Mutating a minibinder against Cellvibrio molybdenum cofactor guanylyltransferase

Target sequence: MEKAIAVVLAGGRSSRMGGQPKCLCSLGEERIIDSLLSRLTPQVDEILLNIAPDSTLAEDIFRHPTHRPAHISVVKDLYSPFSGPLAGIASSMQYLRVANSAVNWLLSVASDTPFIPTDLYSRFLQATTLHNNHVYVAKHNHQQQYVFALWNISLLPQLDAILRSTKKYRMQDILRLLQAVTVDFSNSEENAFFNVNTPQDLIAAHSISAQYKDPSDLPRYR

Starting binder sequence: MERITPEEGLEFMKKLYEENPQAAVVHVVILNLGGRSKEEVEKLKEEILEELEKNFEGVTVEEQEDALIIYAPSREVSRKVAKAVLKILER

Structure prediction before any mutation:
Amino acid sequence: MEKAIAVVLAGGRSSRMGGQPKCLCSLGEERIIDSLLSRLTPQVDEILLNIAPDSTLAEDIFRHPTHRPAHISVVKDLYSPFSGPLAGIASSMQYLRVANSAVNWLLSVASDTPFIPTDLYSRFLQATTLHNNHVYVAKHNHQQQYVFALWNISLLPQLDAILRSTKKYRMQDILRLLQAVTVDFSNSEENAFFNVNTPQDLIAAHSISAQYKDPSDLPRYR
Amino acid sequence: MERITPEEGLEFMKKLYEENPQAAVVHVVILNLGGRSKEEVEKLKEEILEELEKNFEGVTVEEQEDALIIYAPSREVSRKVAKAVLKILER
Repeated sequence: MEKAIAVVLAGGRSSRMGGQPKCLCSLGEERIIDSLLSRLTPQVDEILLNIAPDSTLAEDIFRHPTHRPAHISVVKDLYSPFSGPLAGIASSMQYLRVANSAVNWLLSVASDTPFIPTDLYSRFLQATTLHNNHVYVAKHNHQQQYVFALWNISLLPQLDAILRSTKKYRMQDILRLLQAVTVDFSNSEENAFFNVNTPQDLIAAHSISAQYKDPSDLPRYR
Repeated sequence: MERITPEEGLEFMKKLYEENPQAAVVHVVILNLGGRSKEEVEKLKEEILEELEKNFEGVTVEEQEDALIIYAPSREVSRKVAKAVLKILER
């Protein structure tokens, strides 16, 4: 059976809010990254944590670990600064090519999205059996989630060429160029791809997190 | 198996980054045992530490009050450690 591998993209400038990594912000008793990892760890065999060079983010994440044993490998960006999420994806593919040639697929995941679907990887993998393509991108409530994608490792030369180009591309432009197949997650929970970008988003995330406590704590009125 | 404090763990990670300057790769298994009684945490820690000592070489363990950070010398070792730890937790 093919090994399931995901990369958590935490290396870009957009991963910070007020000088602090977004994923370390509190949702009450846990952080955004803790919520993300608790939902991601059961779905995959290995997590690649992509960080900026010289970042202490990995140390901070590890000091407040998840409840399930998480197999994590730390991968630094191998491309110039300001290259966005694609740099983290390509750097992770470079690592996987050297370290594990038996892997065909890499799932990319945003670090600021605490409530990801618990069937994210399996839904993407199912799509690969229905559509023959090299990249698949999530859609939720009519919006593409450009960082949530399943990438065939064979795309590495094309991604590398894009990253060496002097022209800057938005993630949506790259996905369109590669003719990504859309995987529809609209039947997932309403907040499944809620991302935190602002202090107002963090307040909303805290309220959402409270809704996901143990169901036995919820009122049973219908 | 080397056992280290959280302070020693920070220096250990810095050393690993220096040894791999182009693609610093740290292979870990992280485990939070919180939400359990103190007695259950200590029992699980002892079971896990015994498993690591008996069956794995080159592993360094940072002990925290309710957690373990297990540094493996390779990706393959960390994968096997993760499986072994999960079996203990699922007993």

The target is molybdenum cofactor guanylyltransferase from an unclassified Cellvibrio, and the binder is a 91-residue miniprotein. The site centers on the target strand from A70 to V74, which pairs with the binder's second strand through the backbones of binder V26, V28 and I30. To one side, target F62, P65 and I72 form a hydrophobic patch. To the other, the binder's third helix lies across target P69 and H71 and reaches E46 and Y95.

All structures and outcomes here come from computation rather than measurement. Each mutation is made on the binder and compared with the reference, meaning the best design so far.

Were the binder to take on I30→E, the predicted result would be little change in binding. I30 sits against target F62, P65, A70 and I72. Glutamate keeps most of that packing and the backbone hydrogen bond to A70, so its aliphatic stem may stand in for isoleucine. The starting design remains the reference.

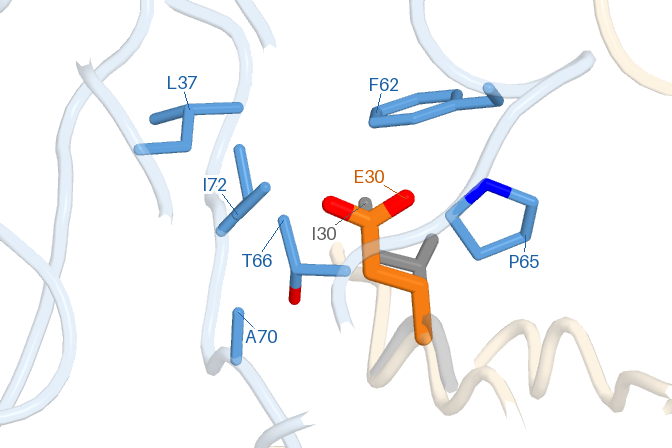
I30→E near target F62, P65, A70 and I72, with the old side chain in gray, the new one in orange and target residues in blue. These views use one predicted model apiece and draw its polar contacts as dashes; the description keeps to bonds found in a majority of the models.

The L86→Q variant probably binds about as strongly, going by the prediction. On the third helix, leucine rests against target R68 and P69, whereas glutamine only grazes them. That packing seems to contribute little, and L86 stays.

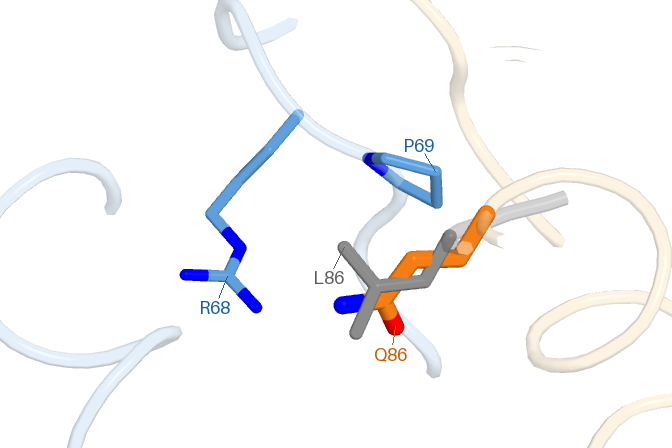
L86→Q beside target R68 and P69.

Taken alone, the V85→I variant may well bind as tightly as the reference, as modelled. Both side chains reach target P69 from the third helix. Binder V29 now meets that proline too, but the added contact brings no clear benefit, and the mutation is dropped.

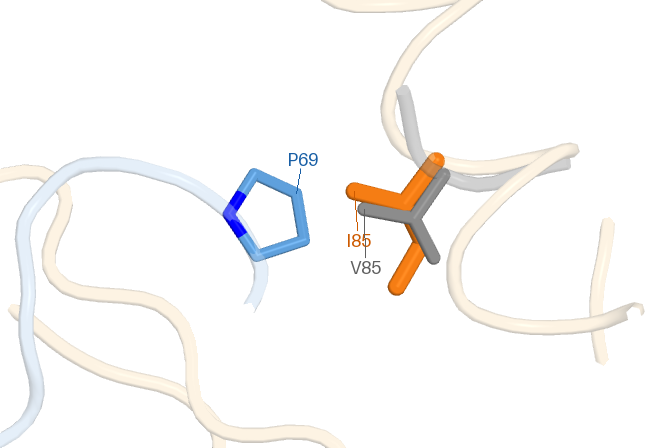
V85→I beside target P69.

If we introduce I30→L and L86→I, we can expect far looser binding. The original residues cover the target's F62 patch and its R68 and P69, respectively, but the variant has no reliable docked arrangement. Both swaps preserve hydrophobicity while shifting a branch point, so shape may be the trouble. Neither can be blamed alone, and neither is kept.

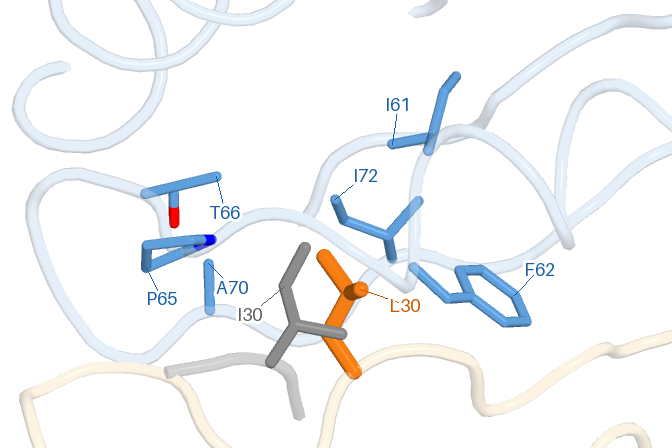
I30→L among target I61, F62, P65, A70 and I72.

Were the binder to take on I69→F, the result would be a predicted loss of binding. I69, on the fourth strand, touches target F62. An aromatic partner might sound attractive, but the larger ring may crowd this spot. The variant's placement is too uncertain to confirm that, and I69 stays.

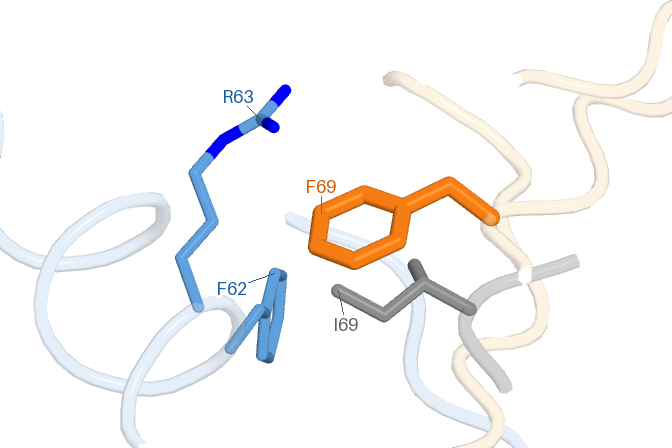
I69→F near target F62 and R63.

The Y17→S variant is predicted to bind about as strongly. From the first helix, tyrosine only brushes target I51, S55, A58, E59 and V74. With serine there is a backbone hydrogen bond to target K76 instead. The ring appears dispensable, but removing it gains nothing, so the reference stands.

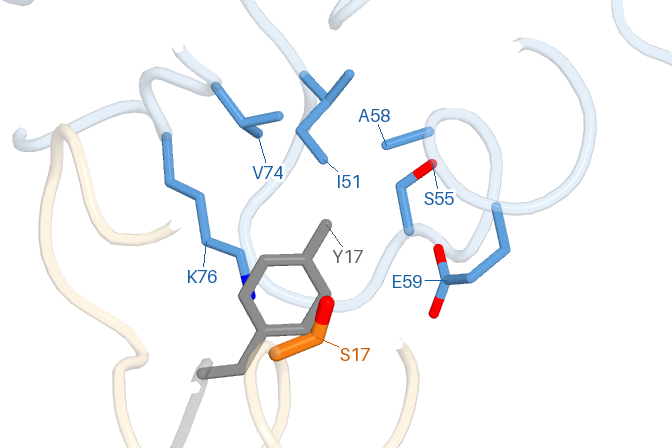
Y17→S with target I51, S55, A58, E59, V74 and K76.

Taken together, I69→M and R75→K may well bind far less tightly than the reference, as computed. I69 contacts target F62, while R75, on the third helix, forms a salt bridge with target E46 and leans on Y95. Lysine keeps the charge without the flat guanidinium group, and methionine is floppier than isoleucine. Either could matter, but there is no dependable complex to inspect. Both are discarded.

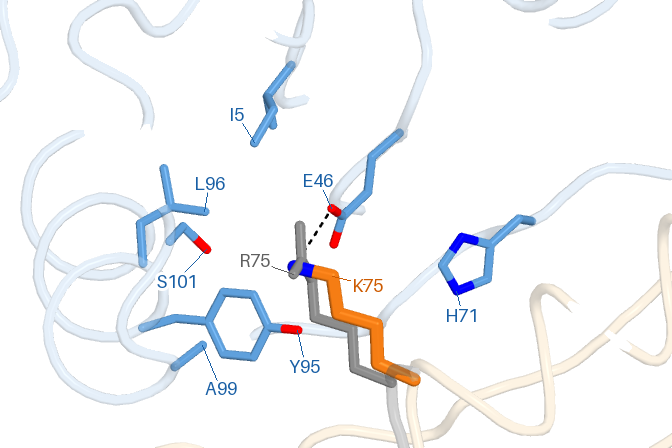
R75→K with target residues including E46, H71, Y95 and S101.

If we introduce V25→H, we see tighter predicted binding, and this becomes the reference. The loop valine lies against target Y95, whereas histidine just skims V74. Elsewhere, binder V29 picks up target P69 and binder R36 hydrogen-bonds to the backbone of target R222, although binder K43 also nears that positive residue. The local contacts don't explain the gain.

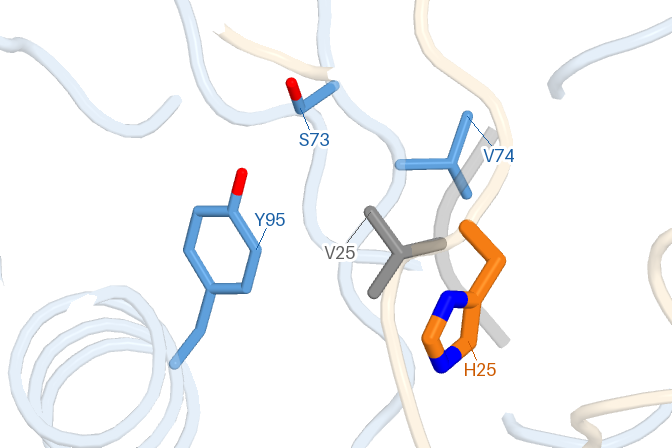
V25→H near target S73, V74 and Y95.

Were the binder to take on V29→Y and L86→Y, the expected result would be a large loss of binding. V29, on the second strand, shares target P69 with binder L86, which also reaches target R68 and Y221. Two tyrosines may be too bulky around that proline, though the variant yields no trustworthy fit and their effects can't be separated. Neither carries forward.

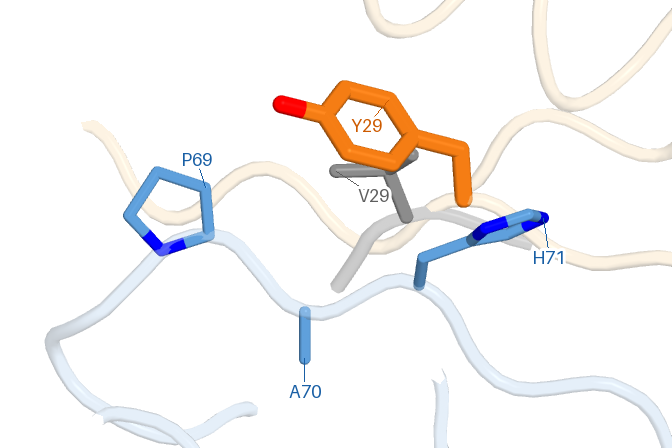
V29→Y beside target P69, A70 and H71.

The I30→K variant probably binds much less strongly, by prediction, and is rejected. Isoleucine's packing on the target's F62 patch gives way to an unresolved binding mode. Since glutamate is tolerated here, charge as such is a poor explanation. Lysine's extra length or positive sign may be what suits the patch badly.

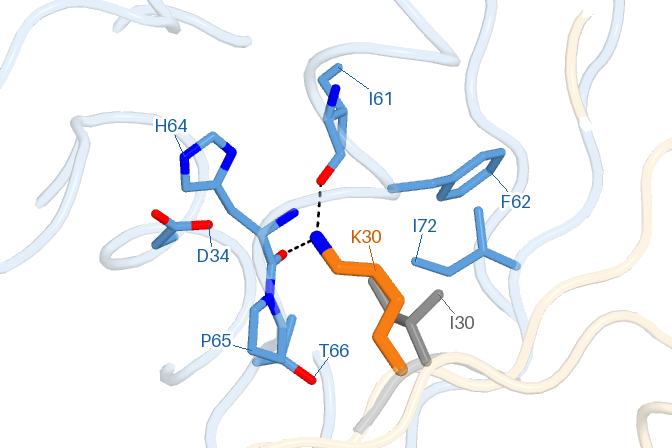
I30→K with target D34, F62, H64, P65 and I72.

Taken alone, the V26→N variant is modelled to bind far less tightly than the reference. V26 meets target V74 through both its backbone and its side chain, and with asparagine the binder finds no convincing position. Asparagine is polar and a poorer strand former, so it could undermine both interactions. V26 stays.

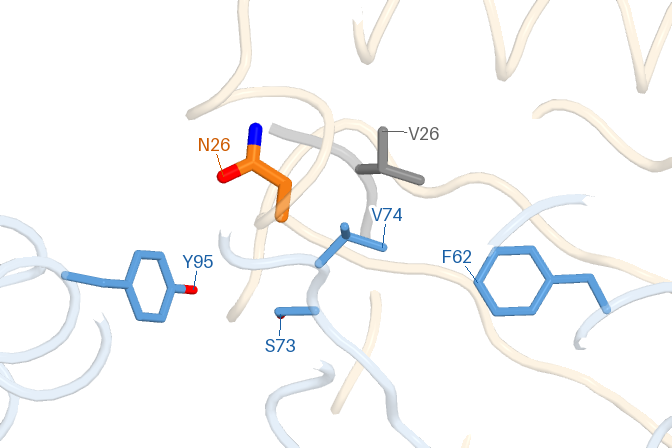
V26→N laid onto the earlier design's pose, near target F62, S73, V74 and Y95.

If we introduce V85→T, we see much tighter predicted binding, and T85 joins H25 in the reference. Threonine has no persistent target contact where valine touched P69, and binder V29 and L31 also leave that proline. Meanwhile, binder I30 gains target H67, and binder N32 trades its hydrogen bond to the backbone of target P65 for bonds to the backbones of T66 and H67. As isoleucine at 85 makes no difference, the added polarity may help indirectly by letting the binder reseat on this loop.

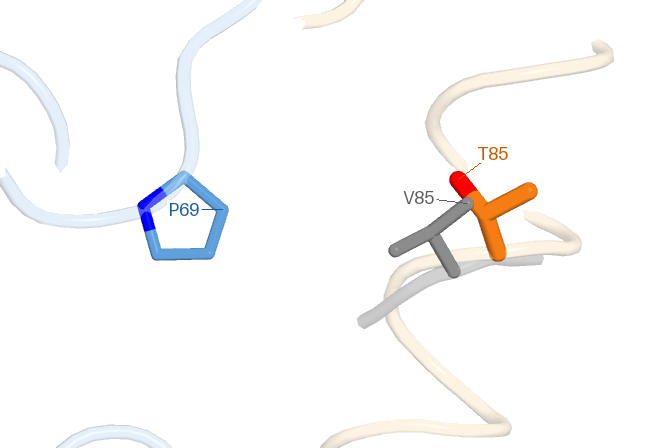
V85→T beside target P69.

Were the binder to take on P6→Y, the computed result would be essentially unchanged binding. This first-helix position exchanges a backbone hydrogen bond to target R63 for packing against the same residue. It looks like an even trade, and P6 is retained.

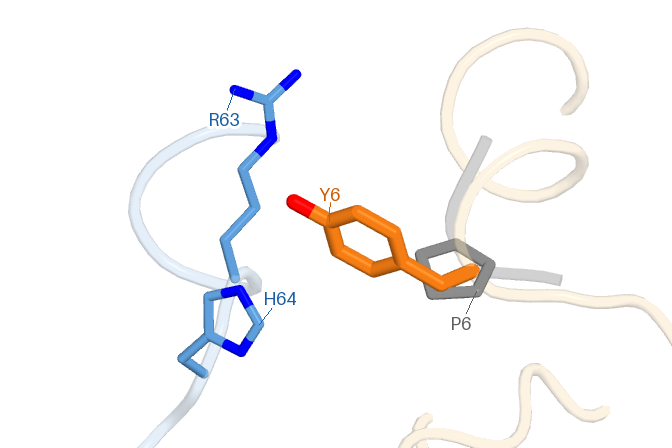
P6→Y near target R63 and H64.

The variant with I30→M and A82→L is predicted to bind more strongly, and both enter the reference. Methionine keeps target F62, H67 and the backbone bond to A70, while swapping P65 for I72. On the third helix, alanine reaches only target H71, but leucine spans P69, A70 and H71. Binder L31 also regains target P69. Fuller packing on both sides of the paired strands plausibly helps, though the credit can't be divided.

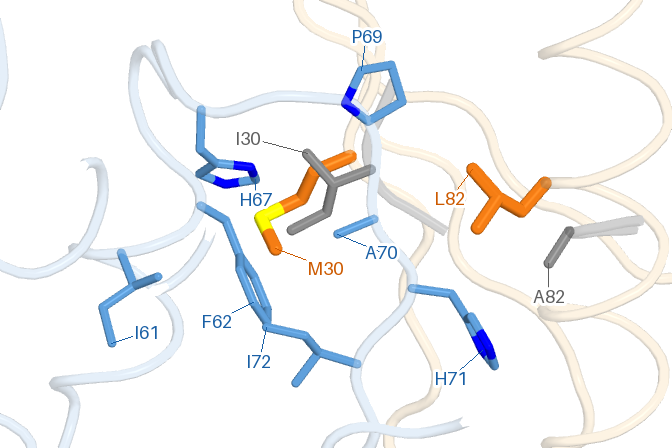
I30→M and A82→L with target F62, H67, P69, A70, H71 and I72.

Taken alone, the L82→F variant may well bind less tightly than the reference, as modelled. Phenylalanine touches the same target residues as leucine, but binder M30 loses target H67, and binder N32 loses packing on target T66 and its bond to H67. Contacts gained at target A58 and Y95 apparently don't compensate. The ring may lever the binder off the loop, and L82 stays.

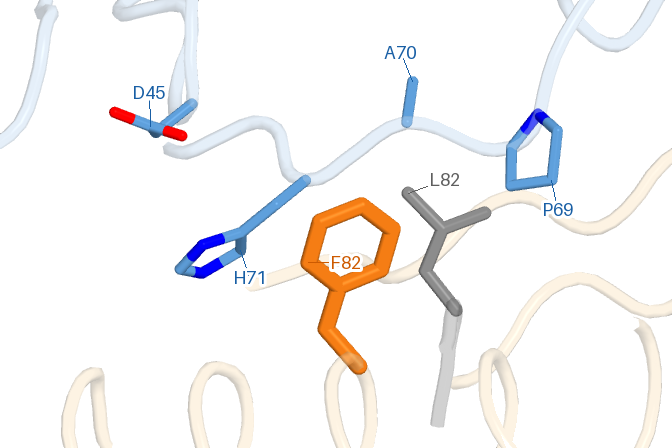
L82→F near target D45, P69, A70 and H71.

If we introduce H25→Q and E90→D, we can expect steady binding. In the current reference H25 rests on target Y95, while glutamine only skims V74. Near the binder's C-terminus, E90 has no lasting partner, and aspartate forms a salt bridge with target R222. The effects may cancel or both be small, and neither mutation is adopted.

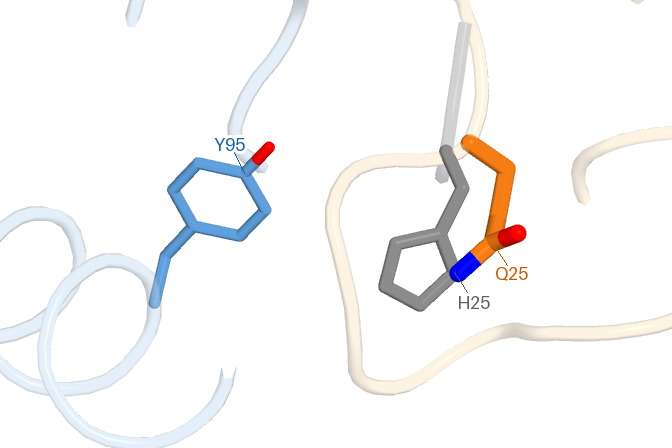
H25→Q beside target Y95.

Were the binder to take on K83→E, the result would be a large predicted loss of binding, so K83 stays. Neither side chain holds a target contact from this third-helix position. Elsewhere, despite some gains, binder N32 and Q64 lose hydrogen bonds to the backbones of target H67 and H64, and binder R79 leaves target H71. The charge reversal seems to act indirectly, and the contacts don't show how.

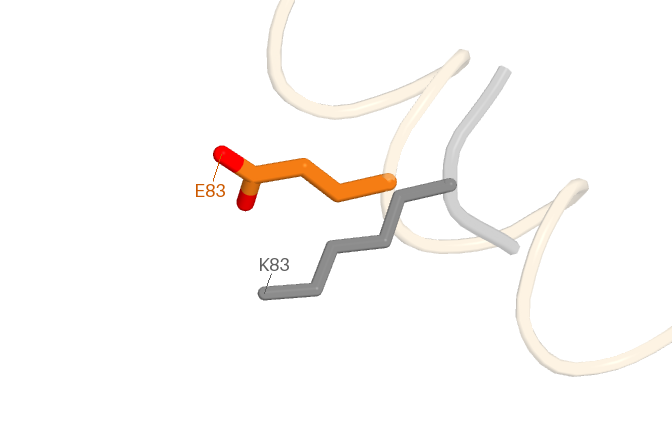
K83→E, with no target residue close enough to be drawn.

The best design overall carries V25→H, I30→M, A82→L and V85→T. It is predicted to bind far better than the start, with a confidently modelled interface.

Final binder sequence: MERITPEEGLEFMKKLYEENPQAAHVHVVMLNLGGRSKEEVEKLKEEILEELEKNFEGVTVEEQEDALIIYAPSREVSRKVLKATLKILER

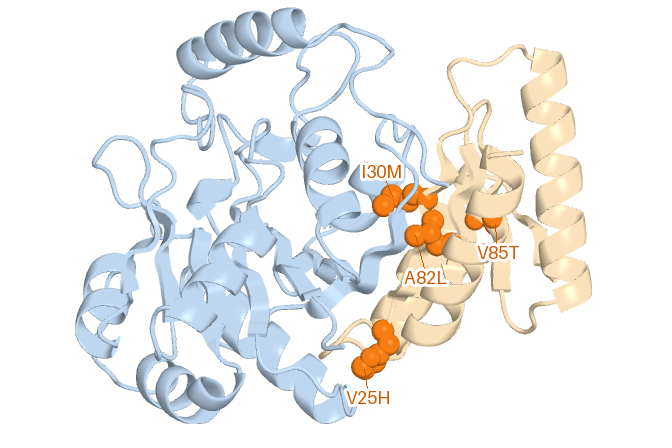
The whole final complex, with the target in pale blue, the binder in pale orange and side chains that differ from the start as orange spheres.

For this target, the predictions favor a binder strand whose positions 26, 28 and 30 pair with target V74, I72 and A70. They favor valine over asparagine at 26, and methionine at 30 together with leucine at 82, covering the target's F62 patch and its P69 to H71 stretch. Hydrogen bonds from binder N32 to the backbone of target T66 and H67 accompany the large gain, and the H67 bond disappears in two of the losses. The best design also retains binder I69 against target F62 and binder R75 against target E46.

Around that core, the predictions prefer threonine at binder position 85, histidine over valine at 25 and lysine over glutamate at 83, although direct contacts explain little of this. Binder positions 6 and 17 tolerate the changes tried, and 86 accepts glutamine. The changes to avoid are phenylalanine at 69 or 82, lysine at 30, asparagine at 26, glutamate at 83 and paired tyrosines at 29 and 86. Even conservative pairs, I30→L with L86→I or I69→M with R75→K, are predicted to cost a great deal of binding.